Q: The target is a GCN5-related N-acetyl-transferase family protein from Sphingobium: MDELQNVRDNEGEGRYELEGEGGTAIATYDRRDGALVFTHTQVPKALEGQGIASRLIAGALADVREKGLKVVPLCGFVAGYLDRHPEDQDLLALDAPG

The starting binder is a nanobody, numbered sequentially along its chain: EVQLQASGGGLVQAGGSLRLSCAASGRTDGIMLSAWFRQAPGKEREFVTAIFKSGRPSSYTDSVKGRFTISRDNAKNTVYLEMNSLKPEDTAVYYCATLALLRGGSGSYGPGKEYWGQGTQVTVSS

Computed backbone of the complex, before any changes:
């Protein structure tokens, strides 16, 4: 079914979340004007090897696109995902210094 | 600590070509993305294009599509911007930047950091 509906934006904590059996995978971000800076991705050990991180990031990027935002991938999972998924690379942002 | 040195700018006539280089030094093993930006006089800095560690280019800003090509040489830790069919509106200071991941303990990657080089001037005369 629609796995993207299971990925939620926890704005109060500054992170996207995807629940699985045995824990919740999270992708933490800081806000910039018009962009989300992804700084850390965390997957519970019980969920490793199930593609949860990729599903989390796919859902997060879909949400970012819907909100008209861009992404700064300062996290290895997000950067690697964008490298492997050219269809999402239009979301990439590097803002000016400062 | 990544240091970036941009070079290759200069004065060229419209229709001409230039190749910009961005050489990275220091702790370069964490670089995941390198990008080119440009800033024309009186305008805000704009994104031009980027290249991932894999060598895959990102999208290009619309005004340069089909004329500019980004590439990288991992052995030299250098990124290139090949600029062809240059127009006066390409006149700008070109900056290179990287996103580098800081290595955490146990092989995890923590937050990254943006590094910026000095600019190199490109002037395209009519």
């Amino acid at each position: 079914m629609d796995e993207l509906q299971n990925v939620r934006d926890n704005e109060g904590e500054g992170r996207y979340e995807l629940e699985g059996e045995g824990g919740t995978a999270i992708a933490t971000y800081d806000r910039r004007d018009g962009a989300l800076v992804f700084t850390h991705t965390q997957v519970p050990k019980a969920l490793e090897g199930q593609g949860i991180a990729s599903r989390l990031i796919a859902g997060a990027l879909a949400d970012v696109r819907e909100k008209g935002l861009k992404v700064v991938p300062l996290c290895g999972f997000v950067a690697g995902y964008l490298d492997r998924h050219p269809e999402d690379q239009d979301l990439l942002a590097l803002d000016a210094p400062g | 600590e990544v240091q970036l040195q941009a070079s290759g700018g200069g004065l060229v006539q419209a229709g001409g070509s230039l190749r910009l280089s961005c050489a990275a030094s220091g702790r370069t093993d964490g670089i995941m993305l390198s990008a080119w930006f440009r800033q024309a006089p009186g305008k805000e800095r704009e994104f031009v294009t980027a290249i991932f560690k894999s060598g895959r280019p990102s999208s290009y800003t619309d005004s340069v599509k089909g004329r500019f090509t980004i590439s990288r040489d991992n052995a030299k830790n250098t990124v290139y911007l090949e600029m062809n069919s240059l127009k006066p509106e390409d006149t700008a200071v070109y900056y290179c930047a990287t996103l580098a991941l800081l290595r955490g303990g146990s092989g995890s990657y923590g937050p990254g950091k943006e590094y910026w080089g000095q600019g190199t001037q490109v002037t395209v005369s009519s």

A: Every structure and binding outcome here comes from a prediction model, not a laboratory test.

Q: Is the S54N+R56Y+G112E mutant predicted to enhance affinity, reduce it or be neutral?

A: It is predicted to reduce affinity. In CDR2, a serine becomes an amide and an arginine an aromatic ring, while CDR3 gains a negative charge. Neither this mutant nor the starting design has a reliable placement on the target, so contacts cannot explain the drop.

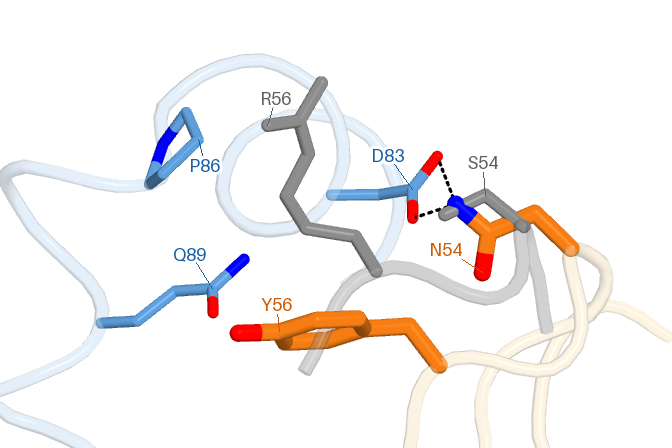
Binder mutations R56Y and S54N with target D83, P86 and Q89, showing old side chains in gray, new ones in orange and target residues in blue. Only one of the repeated predictions is pictured each time, with dashes for its possible hydrogen bonds; the text counts only contacts that most of the models share.

Q: How would L101M change the binder's engagement with the target?

A: Predicted engagement stays about the same. One hydrophobic CDR3 side chain replaces another of similar size, and the binding position remains uncertain.

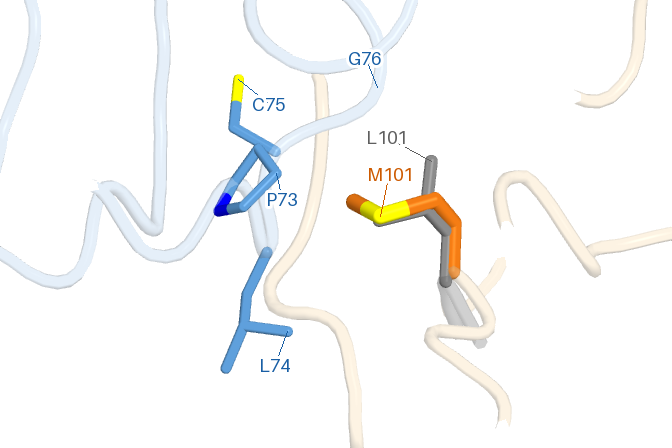
L101M with target residues P73 to G76.

Q: How should F52E+P57L rank against the best design so far?

A: Below it in predicted binding. CDR2 trades an aromatic ring for a charge and loses a rigid proline, but there are no dependable contacts to interpret.

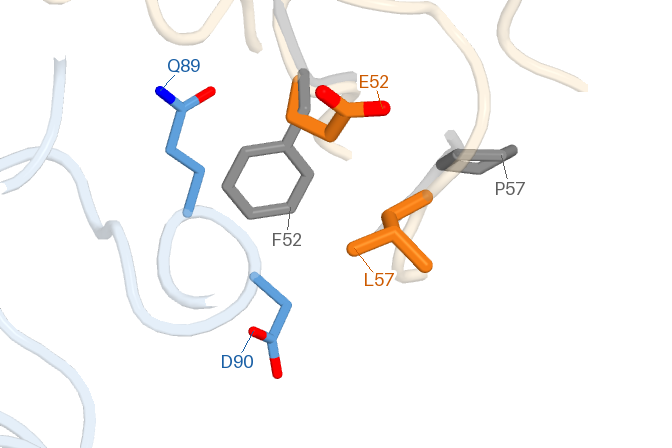
F52E and P57L with target Q89 and D90, the old binder overlaid on the new pose.

Q: Is binding lower or higher after M32E+L99P+Y109P?

A: Neither; modelled binding is essentially the same. An acid in CDR1 and two prolines in CDR3 are drastic changes, but in a binder with no settled position, a neutral result says little about these sites.

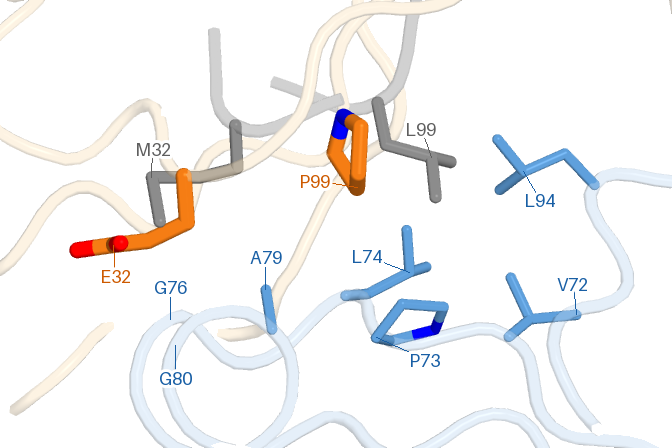
L99P and M32E with target residues including P73, L74, A79 and L94.

Q: Does L99G gain or lose affinity?

A: Expected affinity is roughly conserved. Glycine removes a hydrophobic side chain and should loosen CDR3, yet the model still cannot place the binder with confidence.

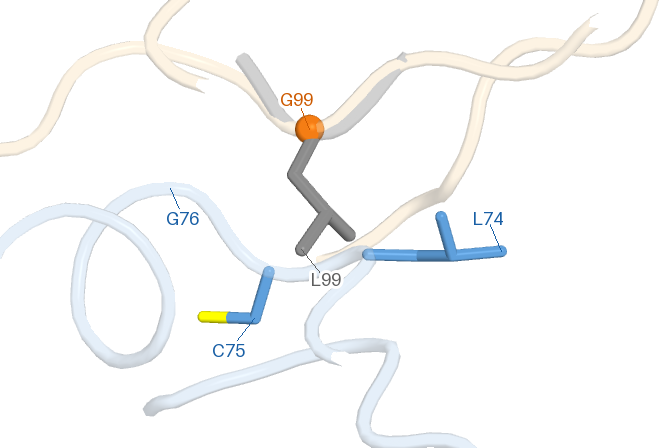
L99G with target L74, C75 and G76, the old binder overlaid on the new pose.

Q: Will the target be bound less tightly after P111D?

A: No, about equally tightly in the prediction. Exchanging a CDR3 proline for a more flexible, charged residue leaves the docking unresolved.

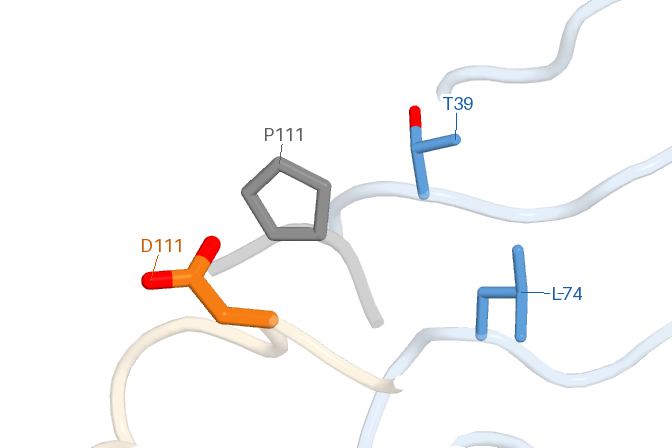
P111D with target T39 and L74.

Q: How would you classify S54F+S59D+L99F?

A: As affinity-reducing, by prediction. It adds an aromatic ring to both CDR2 and CDR3, plus an acid in CDR2. No trustworthy interface shows which matters, and the starting design remains the best so far.

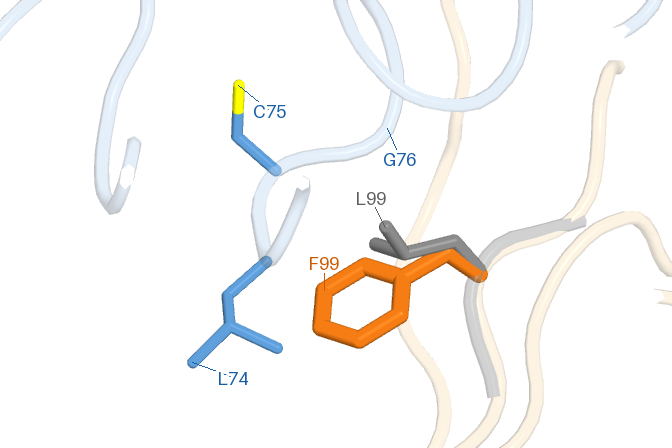
L99F with target L74, C75 and G76, the old binder overlaid on the new pose.

Q: What would P57I+S58P+G112A do to engagement?

A: It greatly strengthens predicted engagement, and a defined interface appears. In CDR2, P58 rests against target Q89, which I57 only grazes. In CDR3, A112 packs against target L74 and forms a hydrogen bond with it, backbone to backbone.

Shifting the proline may reshape CDR2, and replacing glycine may steady CDR3, though the contributions cannot be separated. All three mutations carry forward.

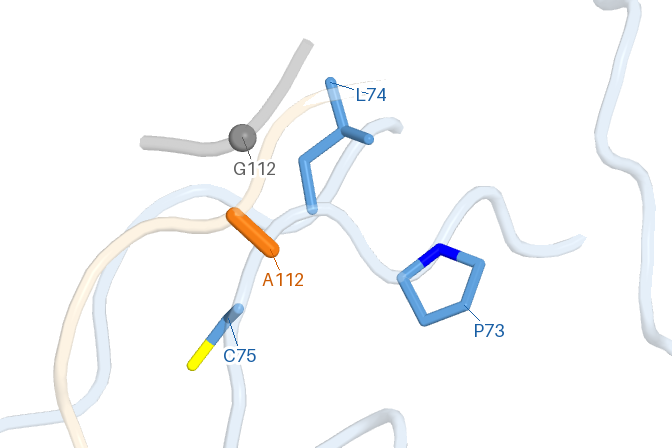
G112A with target P73, L74 and C75.

Q: Where does D29S+L101E rank against this new best design so far?

A: Above it in predicted binding, so both mutations are kept. Position 29 in CDR1 makes no consistent target contact before or after. In CDR3, L101 only brushes target G76, whereas E101 packs against it, and binder P58 now also reaches target L92. The closer fit may help, but neither mutation can be credited alone.

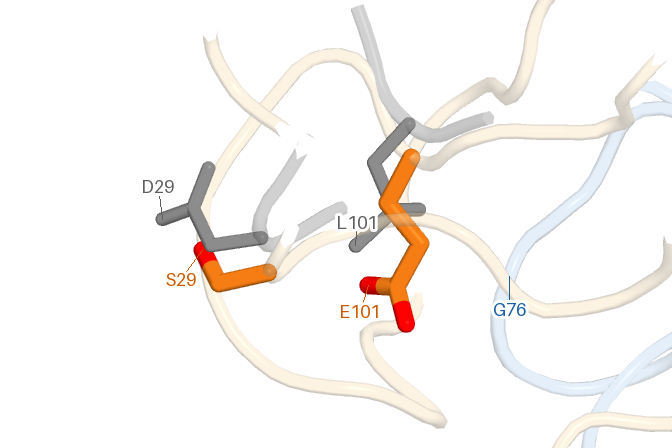
L101E and D29S with target G76.

Q: Does A50Y+P58H make binding lower or higher?

A: Much lower in the model, and the binder's placement becomes uncertain. Before, P58 lies against target Q89 and L92, while A50, also in CDR2, has no regular target contact. Histidine may disturb the loop shape that proline sets, or tyrosine may crowd a spot suited to a small residue.

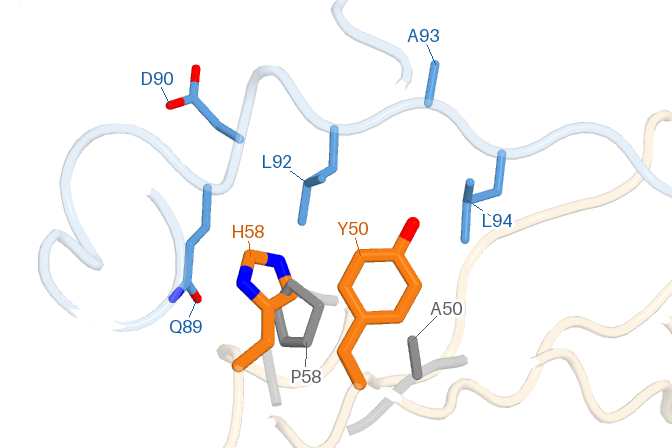
P58H and A50Y with target residues including Q89, L92 and L94.

Q: Is affinity gained or lost with S108H+Y109N+A112W?

A: A great deal of predicted affinity is lost, along with any reliable docking. All three sites belong to a closely engaged stretch of CDR3. Binder S108 hydrogen-bonds to the backbone of target F77, and A112 sits against target L74 and C75. Binder Y109 uses its backbone to hydrogen-bond to target H40 and T41, and packs against T41, V43, A53 and F77.

Asparagine probably cannot cover that largely hydrophobic patch, and histidine or tryptophan may be too bulky.

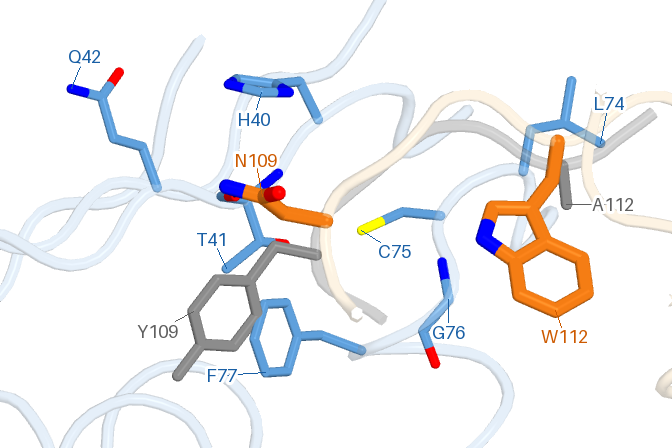
Y109N and A112W with target residues including T41, L74, C75 and F77.

Q: Will F52K+S54V+Y109N bind the target less tightly?

A: Yes, far less tightly by prediction, with no dependable position. In CDR2, F52 originally packs against target L82, D83 and Q89, and S54 hydrogen-bonds to D83 through both backbone and side chain. Lysine puts a charge in place of the ring, valine has no hydroxyl to offer, and the tyrosine at binder position 109 is again removed. Any of these could account for the loss.

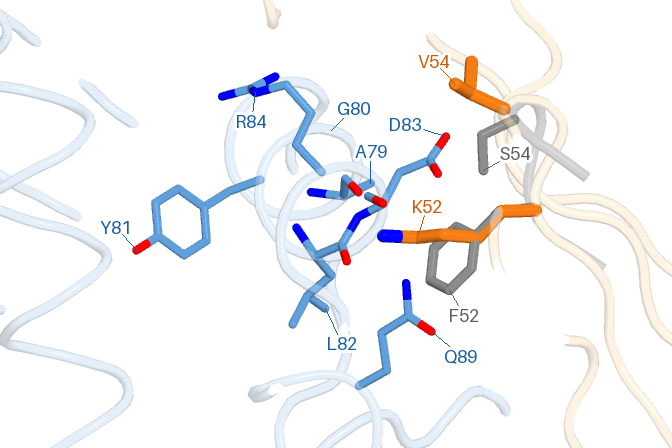
F52K and S54V with target residues including L82, D83 and Q89, the mutant overlaid on the earlier design's pose.

Q: Is L33M+Y109I+A112L enhancing, reducing or neutral?

A: Reducing, in predicted affinity. In CDR1, L33 packs against target L92 and L94, while M33 only skims them and P73. Binder I109 keeps contact with target F77 but loses the tyrosine's hydrogen bonds and its contacts with T41, V43 and A53. Binder L112 retains the alanine's interactions and adds target G76, which binder E101 leaves. The thinner contacts at 33 and 109 are plausible causes, though this mutant cannot separate them from the change at 112.

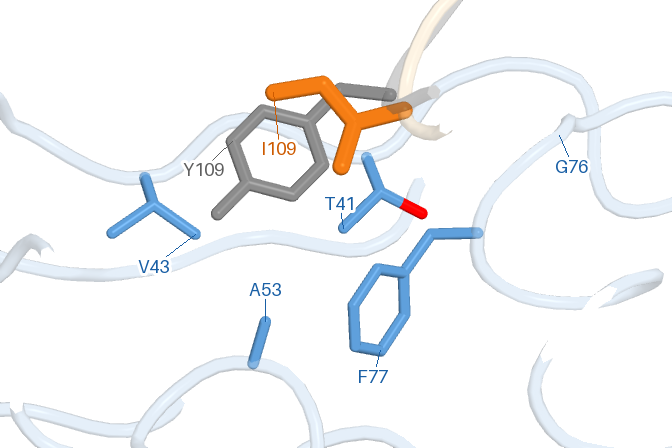
Y109I with target T41, V43, A53, G76 and F77.

Q: How would L99G+S108R+G110D affect engagement?

A: It sharply weakens modelled engagement, and no clear binding position survives. In the best design so far, L99 packs against target P73 and L74, while S108 and G110 hydrogen-bond to the backbones of target F77 and G76, respectively. L99G is neutral in the poorly placed starting design, but here it removes a contacting side chain. The large arginine and charged aspartate may also keep the backbones apart.

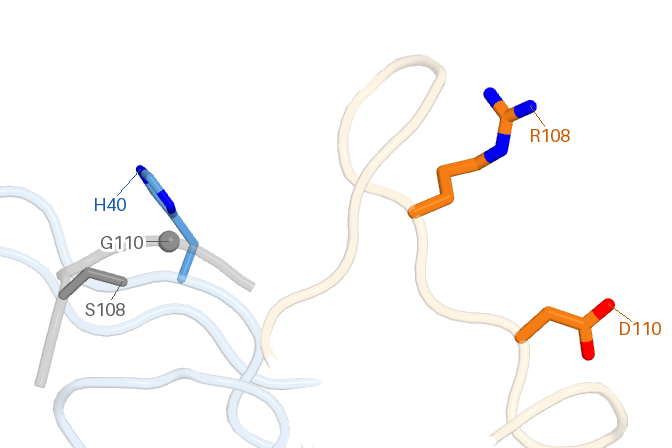
S108R and G110D with target H40, the mutant overlaid on the earlier design's pose.

Q: How does R56I rank against the best design so far?

A: Far below it in predicted binding. R56 in CDR2 lies against target P86 and Q89, whereas isoleucine makes only glancing contact with D83 and Q89. New framework contacts, a hydrogen bond from binder R45 to the backbone of target A96 and packing of binder F47 on target L94, do not compensate. This site probably benefits from arginine's reach and polar tip.

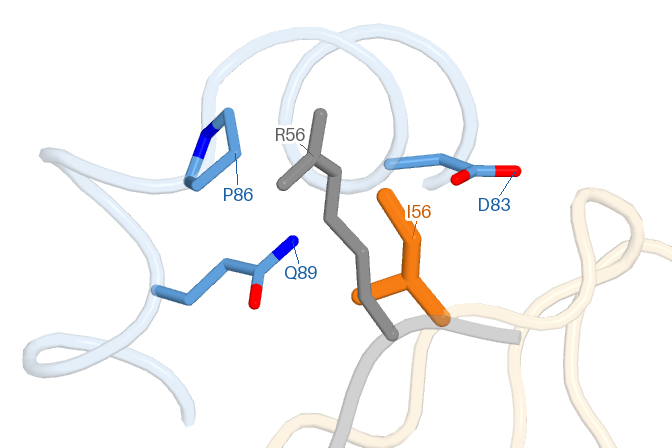
R56I with target D83, P86 and Q89.

Q: Is binding lower or higher with G110V?

A: Much lower, as computed. V110 keeps the backbone hydrogen bond to target G76, but nearby binder S108 loses its bond to target F77. Glycine permits close approaches and backbone angles that a branched residue resists, so valine likely distorts this part of CDR3.

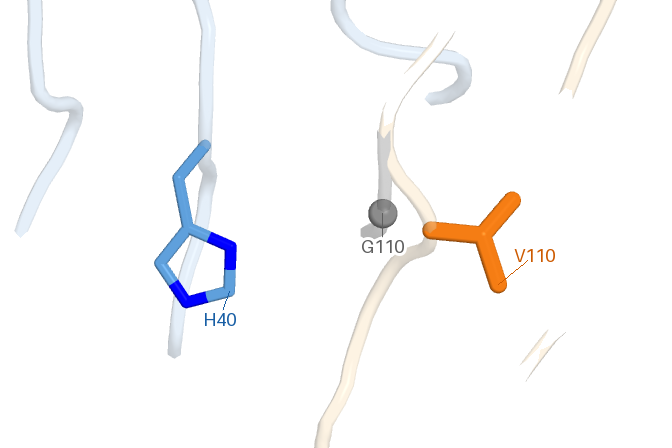
G110V with target H40.

Q: Does S108N gain or lose affinity?

A: It loses predicted affinity. The backbone hydrogen bond to target F77 persists, while over in CDR2, P58 loses contact with target L92. The larger side chain may shift the binder's seating, but the local contacts give no clear explanation.

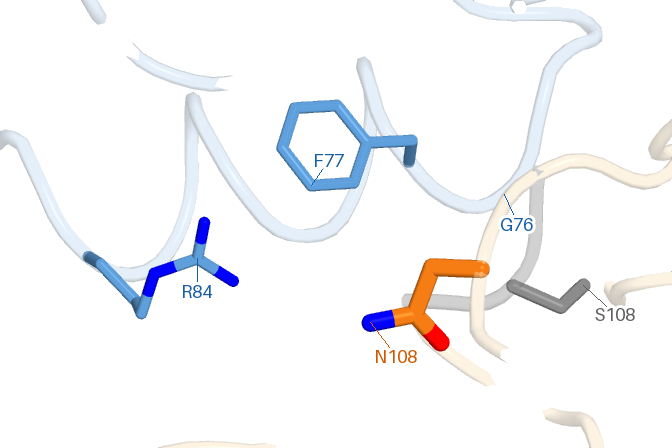
S108N with target G76, F77 and R84.

Q: Will the target be bound less tightly after A112L alone?

A: No, more tightly in the prediction, so the mutation is kept. Leucine preserves the backbone hydrogen bond to target L74 and the packing against L74 and C75, and extends to G76. Binder F47 gains contact with target L94, while binder L33 loses target L92 and binder E101 loses target G76.

Leucine probably fills this nonpolar site more fully than alanine. Its gain here also suggests that the loss in L33M+Y109I+A112L comes from one or both of the other mutations.

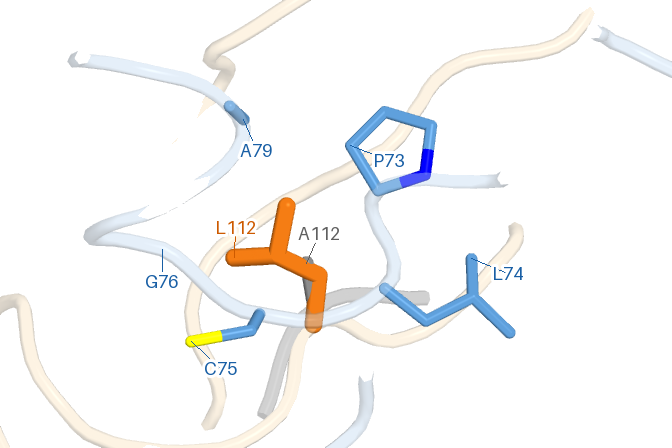
A112L with target P73, L74, C75, G76 and A79.

Q: Which design is best overall?

A: The one that differs from the start by D29S+P57I+S58P+L101E+G112L. Its predicted binding is far better, and the modelled interface is moderately confident. Its sequence is: EVQLQASGGGLVQAGGSLRLSCAASGRTSGIMLSAWFRQAPGKEREFVTAIFKSGRIPSYTDSVKGRFTISRDNAKNTVYLEMNSLKPEDTAVYYCATLAELRGGSGSYGPLKEYWGQGTQVTVSS

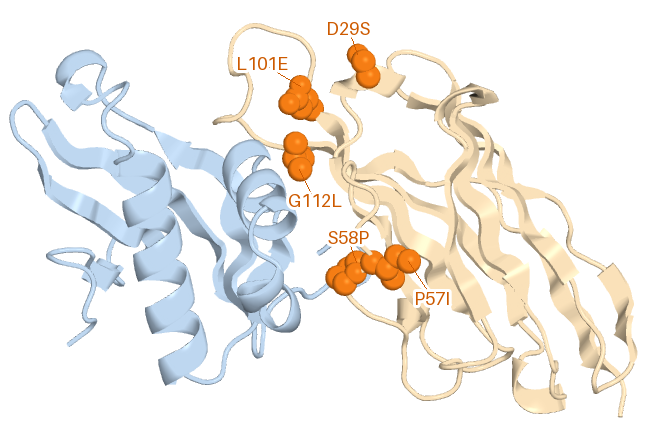
The final complex, with the target pale blue, the binder pale orange and side chains that differ from the start as orange spheres.

Q: What does this target want from a binder?

A: The predictions favor a CDR3 that pairs its backbone with the target's at T41, L74 and G76. That goes with serine at binder position 108, glycine at 110, a tyrosine at 109 covering target T41, V43, A53 and F77, and a leucine at 112 against target L74 to G76. Binder L99 adds hydrophobic contact with target P73 and L74.

In CDR2, they favor the aromatic F52 against target L82 to L92, the small hydrogen-bonding S54 at target D83, the long R56 reaching target P86 and the backbone of D83, and the rigid P58 against target Q89 and L92. In CDR1, M32 meets target A79 and L33 meets L94. Framework residues F37, F47 and W116, with E114 in CDR3, cover the target's tail from L94 to P97.

Single mutations argue against valine at binder position 110, asparagine at 108 and isoleucine at 56. Less certainly, since the evidence comes from combined mutations, the predictions disfavor shrinking Y109, putting a charge at 52, replacing S54 or P58, and forcing a large aromatic ring into 50 or 112.